Editing a nanobody against a bacterial OmpA-like protein

The target was a bacterial OmpA-like peptidoglycan-associated outer membrane protein: MEAAQARTTQPLTRIEVNGHTDTSGPARYNQGLSERRAAAVAAELVRLGVPRHEIVTRGLGQTQPMVPTPDNTREPQNRRVEIVLR

The starting nanobody, numbered sequentially like the target, was the first reference: QVQLQESGGGLVQAGGSLRLSCAASGGARSLVIRAWFRQAPGKAREFAAGINWLDGSTDYEDSVKGRFTISRDNAKNTMYLQMNSLKPEDTAVYYCAARTYITEGGMGPIELYKYWGKGTQVTVSS

Co-folded model of the target and the binder:
């Protein structure tokens, strides 16, 4: 799948860390979980030398499954964190 | 753009060893899962070994466990596959692959990998 190609004219490189869940469990819980997943990965990037100011985290909850599933479905591949370079 | 470059392939006698390298460039900071796949003559390309670039955890196909070791050098942005006790069945084109997300699922599903090298031939003679 081709990543989004849009570019801003901003001088700083940004790294987006996007957390996701599957569709199982309550949406509110999954929003929080996705935020915590993204934060954990961002902390690892900082530990590995990425400046914190280059990192933006987002939790997307269950709203963007990678593997299509019915609602309320466990899918480990949807329980994920994605790194996007901007 | 992301580029993956394999090296280290060649001809080796059964029982021998080789080390493959895969250097990443062009935005490689997002390549958080990296893996080796292989394609033997007449067969589908299949997972051999993978590594989580952030925490160093690894995964291996059963047929290579104990003989192959995947590793990383973060400073050189290069992953390695040390292949020991090679068998004729290990003859294949070996591909470096990468993806930009970490999941709770396994590293093996080929359809989840976005970036690929051109491959390097490994031939194990009896």
């Amino acid at each position: 799948m081709e990543a989004a190609q849009a570019r801003t004219t901003q001088p700083l490189t940004r790294i987006e860390v996007n957390g996701h869940t599957d569709t199982s469990g309550p949406a509110r819980y999954n929003q929080g979980l996705s935020e915590r997943r993204a934060a954990a990965v961002a902390a690892e990037l900082v530990r590995l030398g990425v400046p914190r100011h280059e990192i933006v985290t987002r939790g997307l909850g269950q709203t963007q499954p990678m593997v299509p599933t019915p609602d309320n479905t466990r899918e480990p591949q949807n329980r994920r964190v994605e790194i996007v370079l901007r | 753009q992301v580029q993956l470059q394999e090296s280290g392939g060649g001809l080796v006698q059964a029982g021998g060893s080789l080390r493959l390298s895969c250097a990443a460039s062009g935005g490689a900071r997002s390549l958080v899962i990296r893996a080796w796949f292989r394609q033997a003559p007449g067969k589908a390309r299949e997972f051999a070994a993978g590594i989580n670039w952030l925490d160093g955890s690894t995964d291996y196909e059963d047929s290579v466990k104990g003989r192959f070791t995947i590793s990383r050098d973060n400073a050189k942005n290069t992953m390695y596959l040390q292949m020991n006790s090679l068998k004729p069945e290990d003859t294949a084109v070996y591909y470096c692959a990468a993806r930009t997300y970490i999941t709770e699922g396994g590293m093996g599903p080929i359809e989840l990998y976005k970036y690929w090298g051109k491959g390097t031939q490994v031939t194990v003679s009896s």

All structures and binding changes described here are computational predictions, not experimental observations.

Variant 1 combined G27V, R29K, L54R and L112F. In CDR1, Gly27 grazed the target's Leu85, while Arg29 lay against its Ile15 and formed a salt bridge with its Glu54. Leu54 in CDR2 met the target's helical Glu44 and Leu48, and Leu112 in CDR3 met its Met66 and Gln77. The set was computed to be strongly unfavorable. No reliable binding pose emerged, so the responsible edit could not be identified.

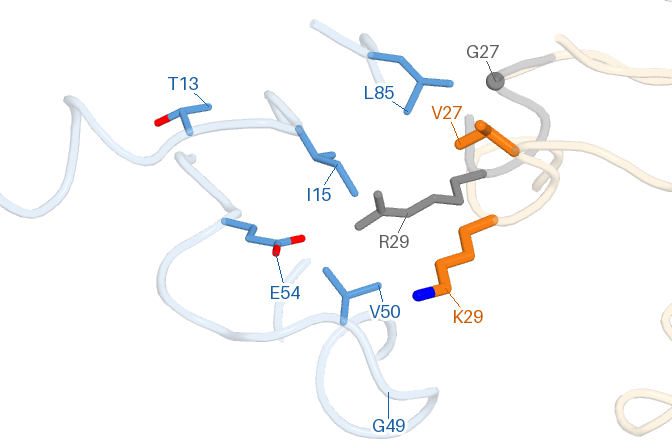
R29K and G27V near the target's Ile15, Glu54 and Leu85, with old side chains gray, new ones orange and target residues blue. Only one of the repeated predictions is pictured each time, with dashes for its possible hydrogen bonds; the text counts only contacts that most of the models share.

Variant 2 carried G27I, S30D, L54R and Y101E. Besides the edits at Gly27 and Leu54, it replaced Ser30, which rested on the target's strand residues Ile83 and Leu85, and Tyr101, which lay against its Met66 and Glu82. The computed effect was highly unfavorable, with no dependable pose. Placing acids beside nonpolar side chains, and near the target's acidic Glu82, may have been costly.

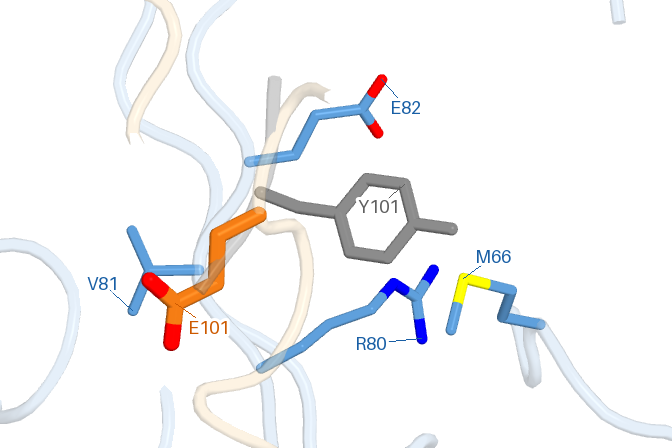
Y101E, overlaid on the reference pose, with the target's Met66, Arg80, Val81 and Glu82.

Variant 3 joined G27N and R29E in CDR1 to R99T and G105P in CDR3. Arg99 only brushed the target's Gln77, whereas Gly105 made a backbone hydrogen bond with its Pro76. These edits were computed to be very unfavorable, and the binder could not be placed with confidence. Proline lacks a backbone NH and may have broken that bond, while Glu29 could have repelled the target's Glu54.

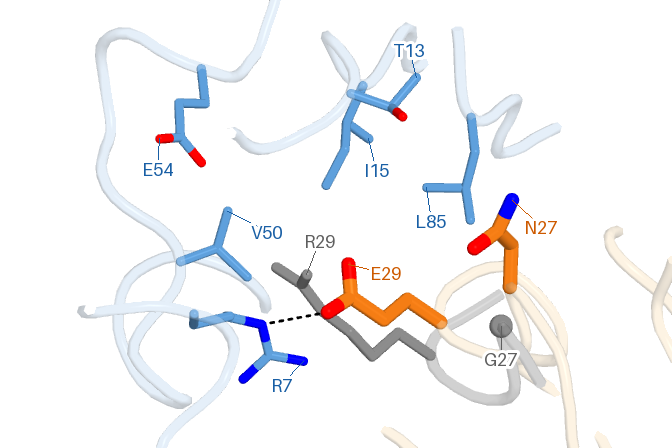
R29E and G27N with the target's Thr13, Ile15, Glu54 and Leu85.

Variant 4 comprised L54Y, R99T, T103W and K114V. Thr103 hydrogen-bonded to the target's Gln77 and fitted against that residue and Arg80. Leu54 touched the target's helix, Arg99 had marginal contact, and Lys114 had no lasting partner. The result was computed to be severely unfavorable. There was no trustworthy pose to inspect, but tryptophan may have been too large for the space threonine occupied.

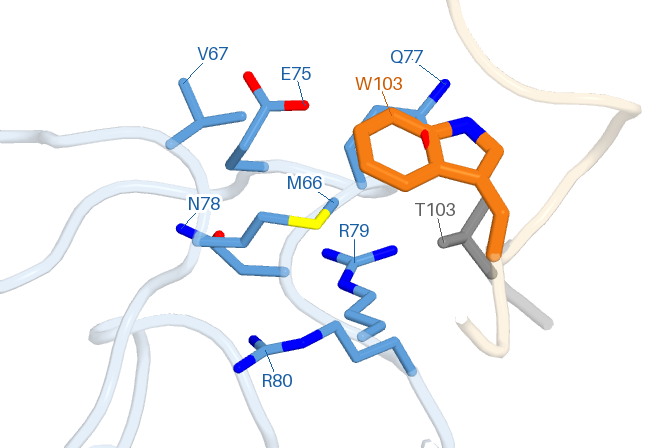
T103W, overlaid on the reference pose, with the target's Met66, Gln77, Arg79 and Arg80.

Variant 5 paired T100S with G105R. The backbones of Thr100 and Gly105 had bonded to those of the target's Ile83 and Pro76, respectively. The pair was computed to be unfavorable. Ser100 kept its bond, but Arg105 traded the glycine's for side-chain contact with the target's Pro76 and Gln77, hydrogen-bonding to the latter. Thr103 lost its bond to Gln77, while Leu54 reached the target's Leu45. A long side chain may have strained the loop, though the serine could also have contributed.

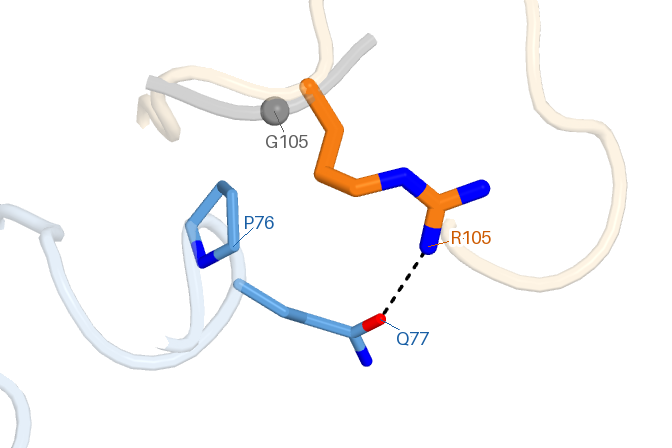
G105R beside the target's Pro76 and Gln77.

Variant 6 brought together G27V, Y101K, T103L and E104Y. Alongside the previously described Gly27, Tyr101 and Thr103, it replaced Glu104, which formed salt bridges with the target's Arg37 and Arg79 and backbone bonds with its Pro76 and Arg79. The combination was computed to be strongly unfavorable. Val27 met the target's Leu85, Lys101 retained the tyrosine's partners, Tyr104 spread from the target's Arg37 to its Val81, and Arg29 bonded to its Thr13. However, the salt bridges vanished, as did the bonds from position 104 to Pro76 and from 103 to Gln77. Extra packing apparently did not repay the disturbed polar network.

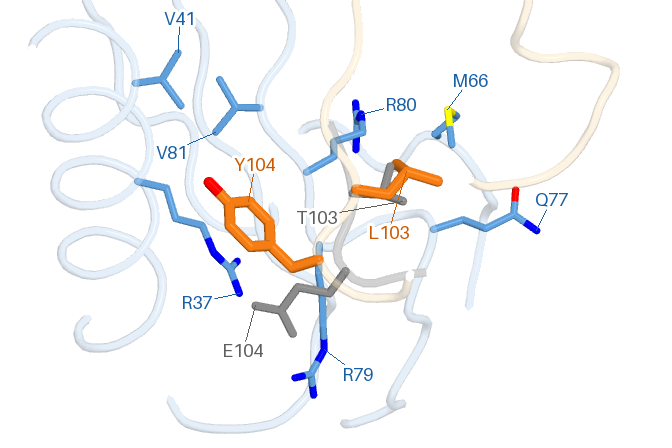
E104Y and T103L among the target's Arg37, Gln77, Arg79, Arg80 and Val81.

Variant 7 made the edits R29G and T103K, replacing the arginine on the target's Ile15 and Glu54 and the threonine bonded to its Gln77. A large unfavorable change was computed. The pose shifted: Gly29 scarcely reached the target's Leu45, and Ala28 settled on its Leu85. Lys103 still touched the target's Gln77 and Arg80 but made no hydrogen bond, and Glu104 lost its backbone bond to Pro76. Either an emptied position 29 or a positive charge beside the target's Arg80 could have been responsible.

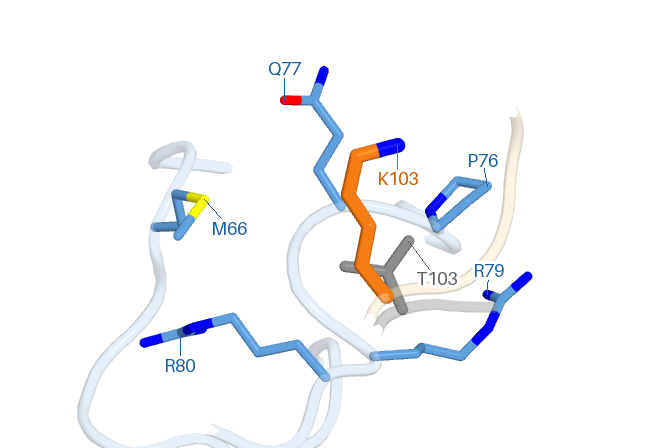
T103K with the target's Pro76, Gln77, Arg79 and Arg80.

Variant 8 coupled G105N with K114R. Gly105 had its backbone bond to the target's Pro76, and Lys114 made no steady contact. The edits were computed to be roughly neutral, so the reference stayed. Asn105 leaned on the target's Pro76 and Gln77, and Arg114 remained unengaged. Both the glycine's bond and Thr103's bond to Gln77 disappeared, suggesting that neither was indispensable and that the new packing may have compensated.

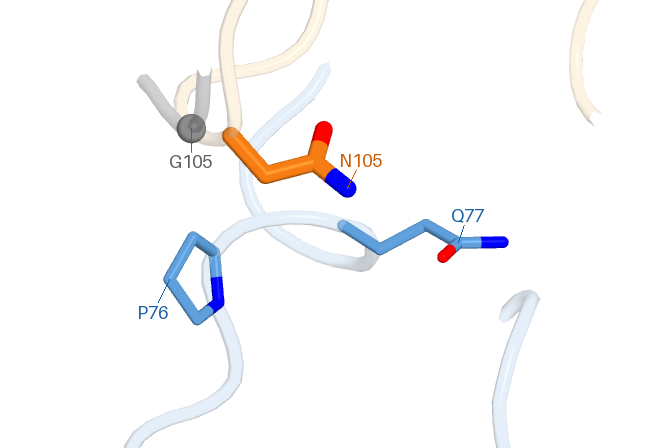
G105N next to the target's Pro76 and Gln77.

Variant 9 altered CDR3 with T100L, T103N, E104W and K114W. Thr100 had bonded to the target's Ile83, Thr103 to its Gln77, and Glu104 to its Arg37, Pro76 and Arg79, while Lys114 was free. This was computed to be highly unfavorable and yielded no credible pose. As in variant 6, a large ring at 104 may have fitted poorly among the target's arginines, although it was never tested alone.

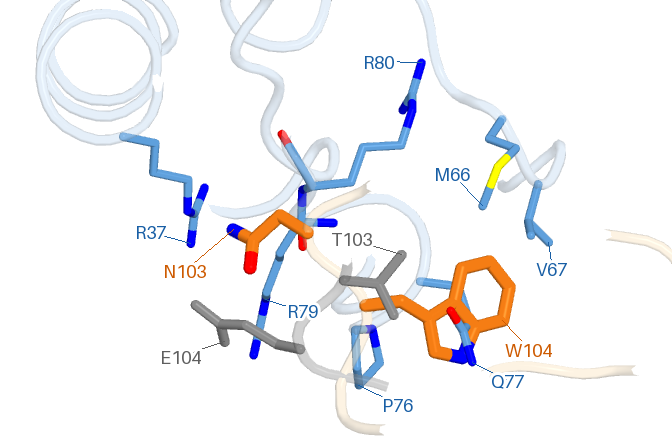
E104W and T103N, overlaid on the reference pose, with the target's Arg37, Pro76, Gln77, Arg79 and Arg80.

Variant 10 consisted of R29W and Y101F. Arg29 had engaged the target's Ile15 and Glu54, and Tyr101 its Met66 and Glu82. The pair was computed to be favorable and became the reference. Trp29 gave up the salt bridge and settled on the target's Leu45, Leu48 and Val50, while Phe101 kept the same partners without a hydroxyl. Covering that hydrophobic patch plausibly outweighed the ion pair, though the two edits shared the credit.

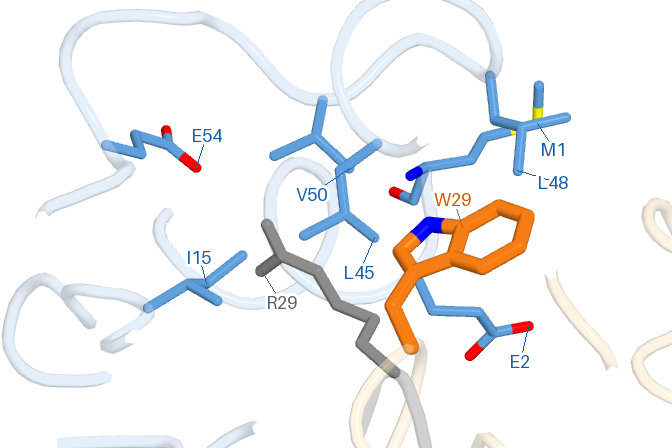
R29W with the target's Ile15, Leu45, Leu48, Val50 and Glu54.

Variant 11 applied R99N and F101L to the new reference. Arg99 had skimmed the target's Gln77, and Phe101 had covered its Met66 and Glu82. The computed outcome was unfavorable. Leu101 reached only Glu82, Asn99 found no stable partner, and Gly106 lost its backbone hydrogen bond to the target's Gln77. An aromatic ring probably spanned this surface better than leucine, and Arg99 may have helped support the loop.

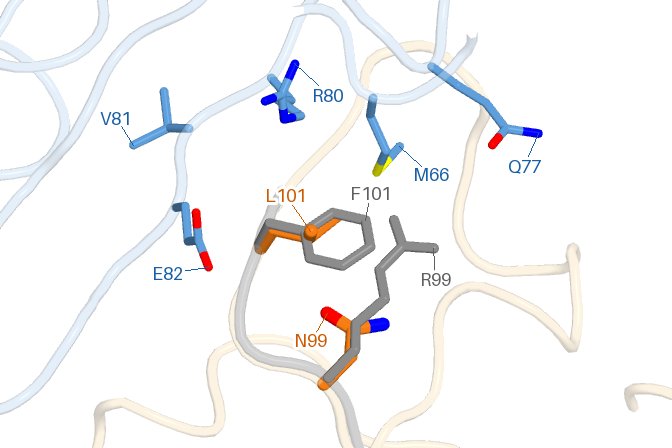
F101L and R99N with the target's Met66, Gln77, Arg80 and Glu82.

Variant 12 introduced T100N and E104D. Thr100 had contributed a backbone bond to the target's Ile83, and Glu104 had bridged its Arg37 and Arg79. Together the edits were computed to be favorable, and both were carried forward. Asn100 kept the backbone pairing and added hydrogen bonds to the target's Glu82 and the backbone of Ile83. The shorter Asp104 preserved the glutamate's interactions. The asparagine amide, able to donate and accept hydrogen bonds along a strand edge, offered a plausible explanation.

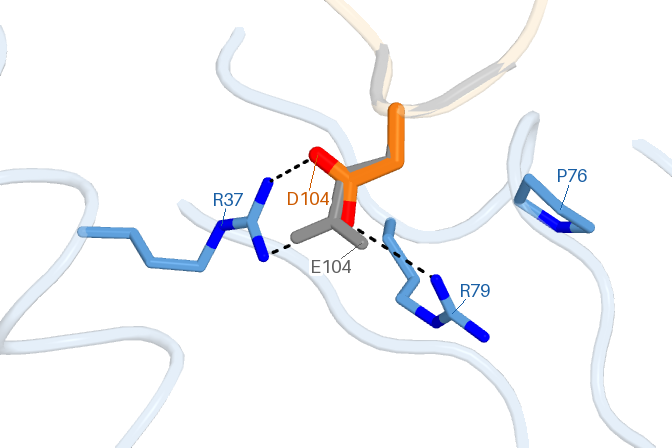
E104D with the target's Arg37, Pro76 and Arg79.

Variant 13 tested V32S and G106H. Val32 in CDR1 rested on the target's Ile83, and the backbone of Gly106 bonded to its Gln77. The computed effect was essentially neutral, and neither edit was kept. Ser32 hardly touched Ile83, while His106 preserved the backbone bond. Leu54 gained contact with the target's Leu45 and Ile83, but Trp29 left its Val50 and Asn100 lost its side-chain bond to Ile83. Gains and losses may have cancelled.

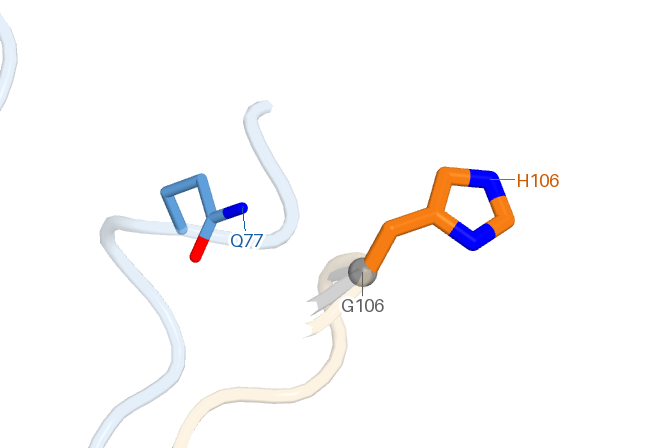
G106H beside the target's Gln77.

Variant 14 combined G27V and I102Y. Gly27 had lightly touched the target's Leu85, and Ile102 had paired backbones with its Val81. The pair was computed to be very unfavorable. Val27 pressed on Leu85, which Ser30 no longer reached. Tyr102 kept the backbone bond and added contact with the target's Val41 and Val81. These contacts did not explain so large a penalty, though crowding at either site was possible.

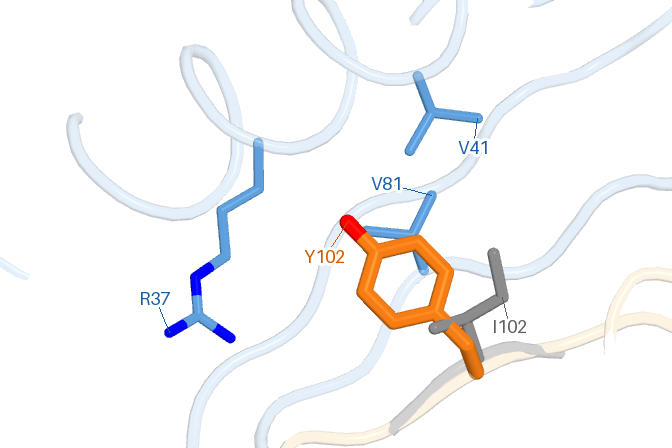
I102Y with the target's Arg37, Val41 and Val81.

Variant 15 carried W29I, I102V, T103S and D104Q. In the reference, Trp29 touched the target's Leu45 and Val50, Ile102 bonded to its Val81, Thr103 bonded to its Gln77, and Asp104 bridged its Arg37 and Arg79. The set was computed to be favorable and became the reference. Ile29 retained Leu45, and Val102 and Ser103 kept their predecessors' bonds. Gln104 preserved the backbone pairing but exchanged the salt bridges for a hydrogen bond to Arg79, while Leu54 eased off the target's Glu44. The contacts alone did not explain the gain; smaller side chains at 102 and 103 may have let CDR3 sit more comfortably.

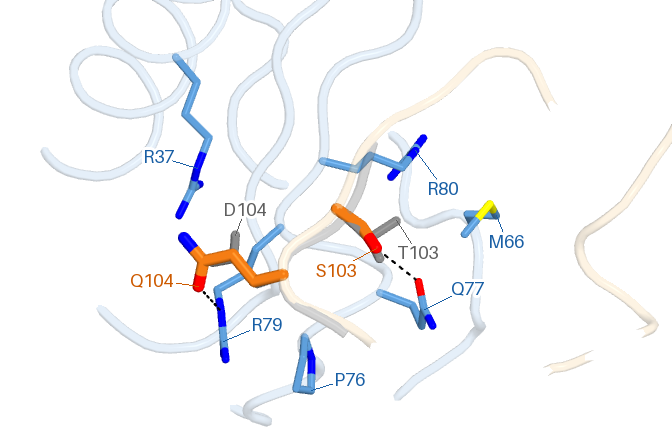
D104Q and T103S with the target's Arg37, Pro76, Gln77, Arg79 and Arg80.

Variant 16 comprised I29N, L54G, N100L and F101I. Ile29 sat on the target's Leu45, Leu54 grazed the same helix, Asn100 bonded to its Ile83, and Phe101 covered its Met66, Arg80 and Glu82. The edits were computed to be strongly unfavorable, leaving no reliable pose. Losing hydrophobic cover, the amide and the ring together probably removed too much support.

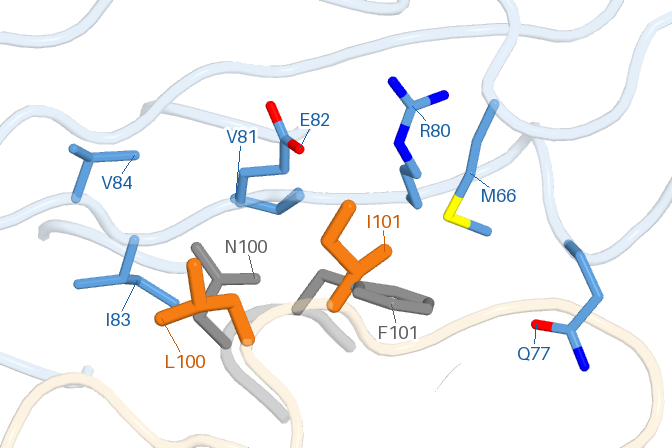
F101I and N100L, overlaid on the reference pose, with the target's Met66, Arg80, Glu82 and Ile83.

The best design overall was variant 15, with R29I, T100N, Y101F, I102V, T103S and E104Q relative to the start. It was computed to be far more favorable than the starting nanobody, and its interface was predicted with confidence.

Its sequence was: QVQLQESGGGLVQAGGSLRLSCAASGGAISLVIRAWFRQAPGKAREFAAGINWLDGSTDYEDSVKGRFTISRDNAKNTMYLQMNSLKPEDTAVYYCAARNFVSQGGMGPIELYKYWGKGTQVTVSS

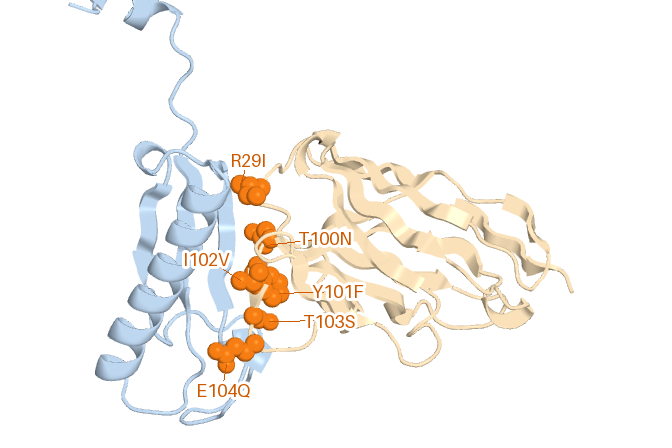
The whole final complex, with the target pale blue, the binder pale orange and side chains that differ from the start as orange spheres.

For this target, the predictions favored a CDR3 whose residues 100 to 106 ran along the target's Ile83, Val81, Arg79, Gln77 and Pro76, held largely by backbone hydrogen bonds. The preferred binder side chains were asparagine at 100, phenylalanine at 101, a compact aliphatic at 102 and a small hydroxyl at 103. Position 104 accepted an acid or glutamine, so its negative charge appeared optional. A hydrophobic residue at 29 suited the target's Leu45, supported by the binder's Ser30 and Val32 on the target's Ile83, and its Leu112 on the target's Met66 and Gln77.

The predictions argued against aromatic bulk at binder positions 102 to 104, charge or loss of the ring at 101, and proline or arginine at 105. Every variant that replaced Gly27, Leu54 or Arg99 was also computed to be unfavorable. Because edits always came in groups, these preferences remain inferences about individual positions.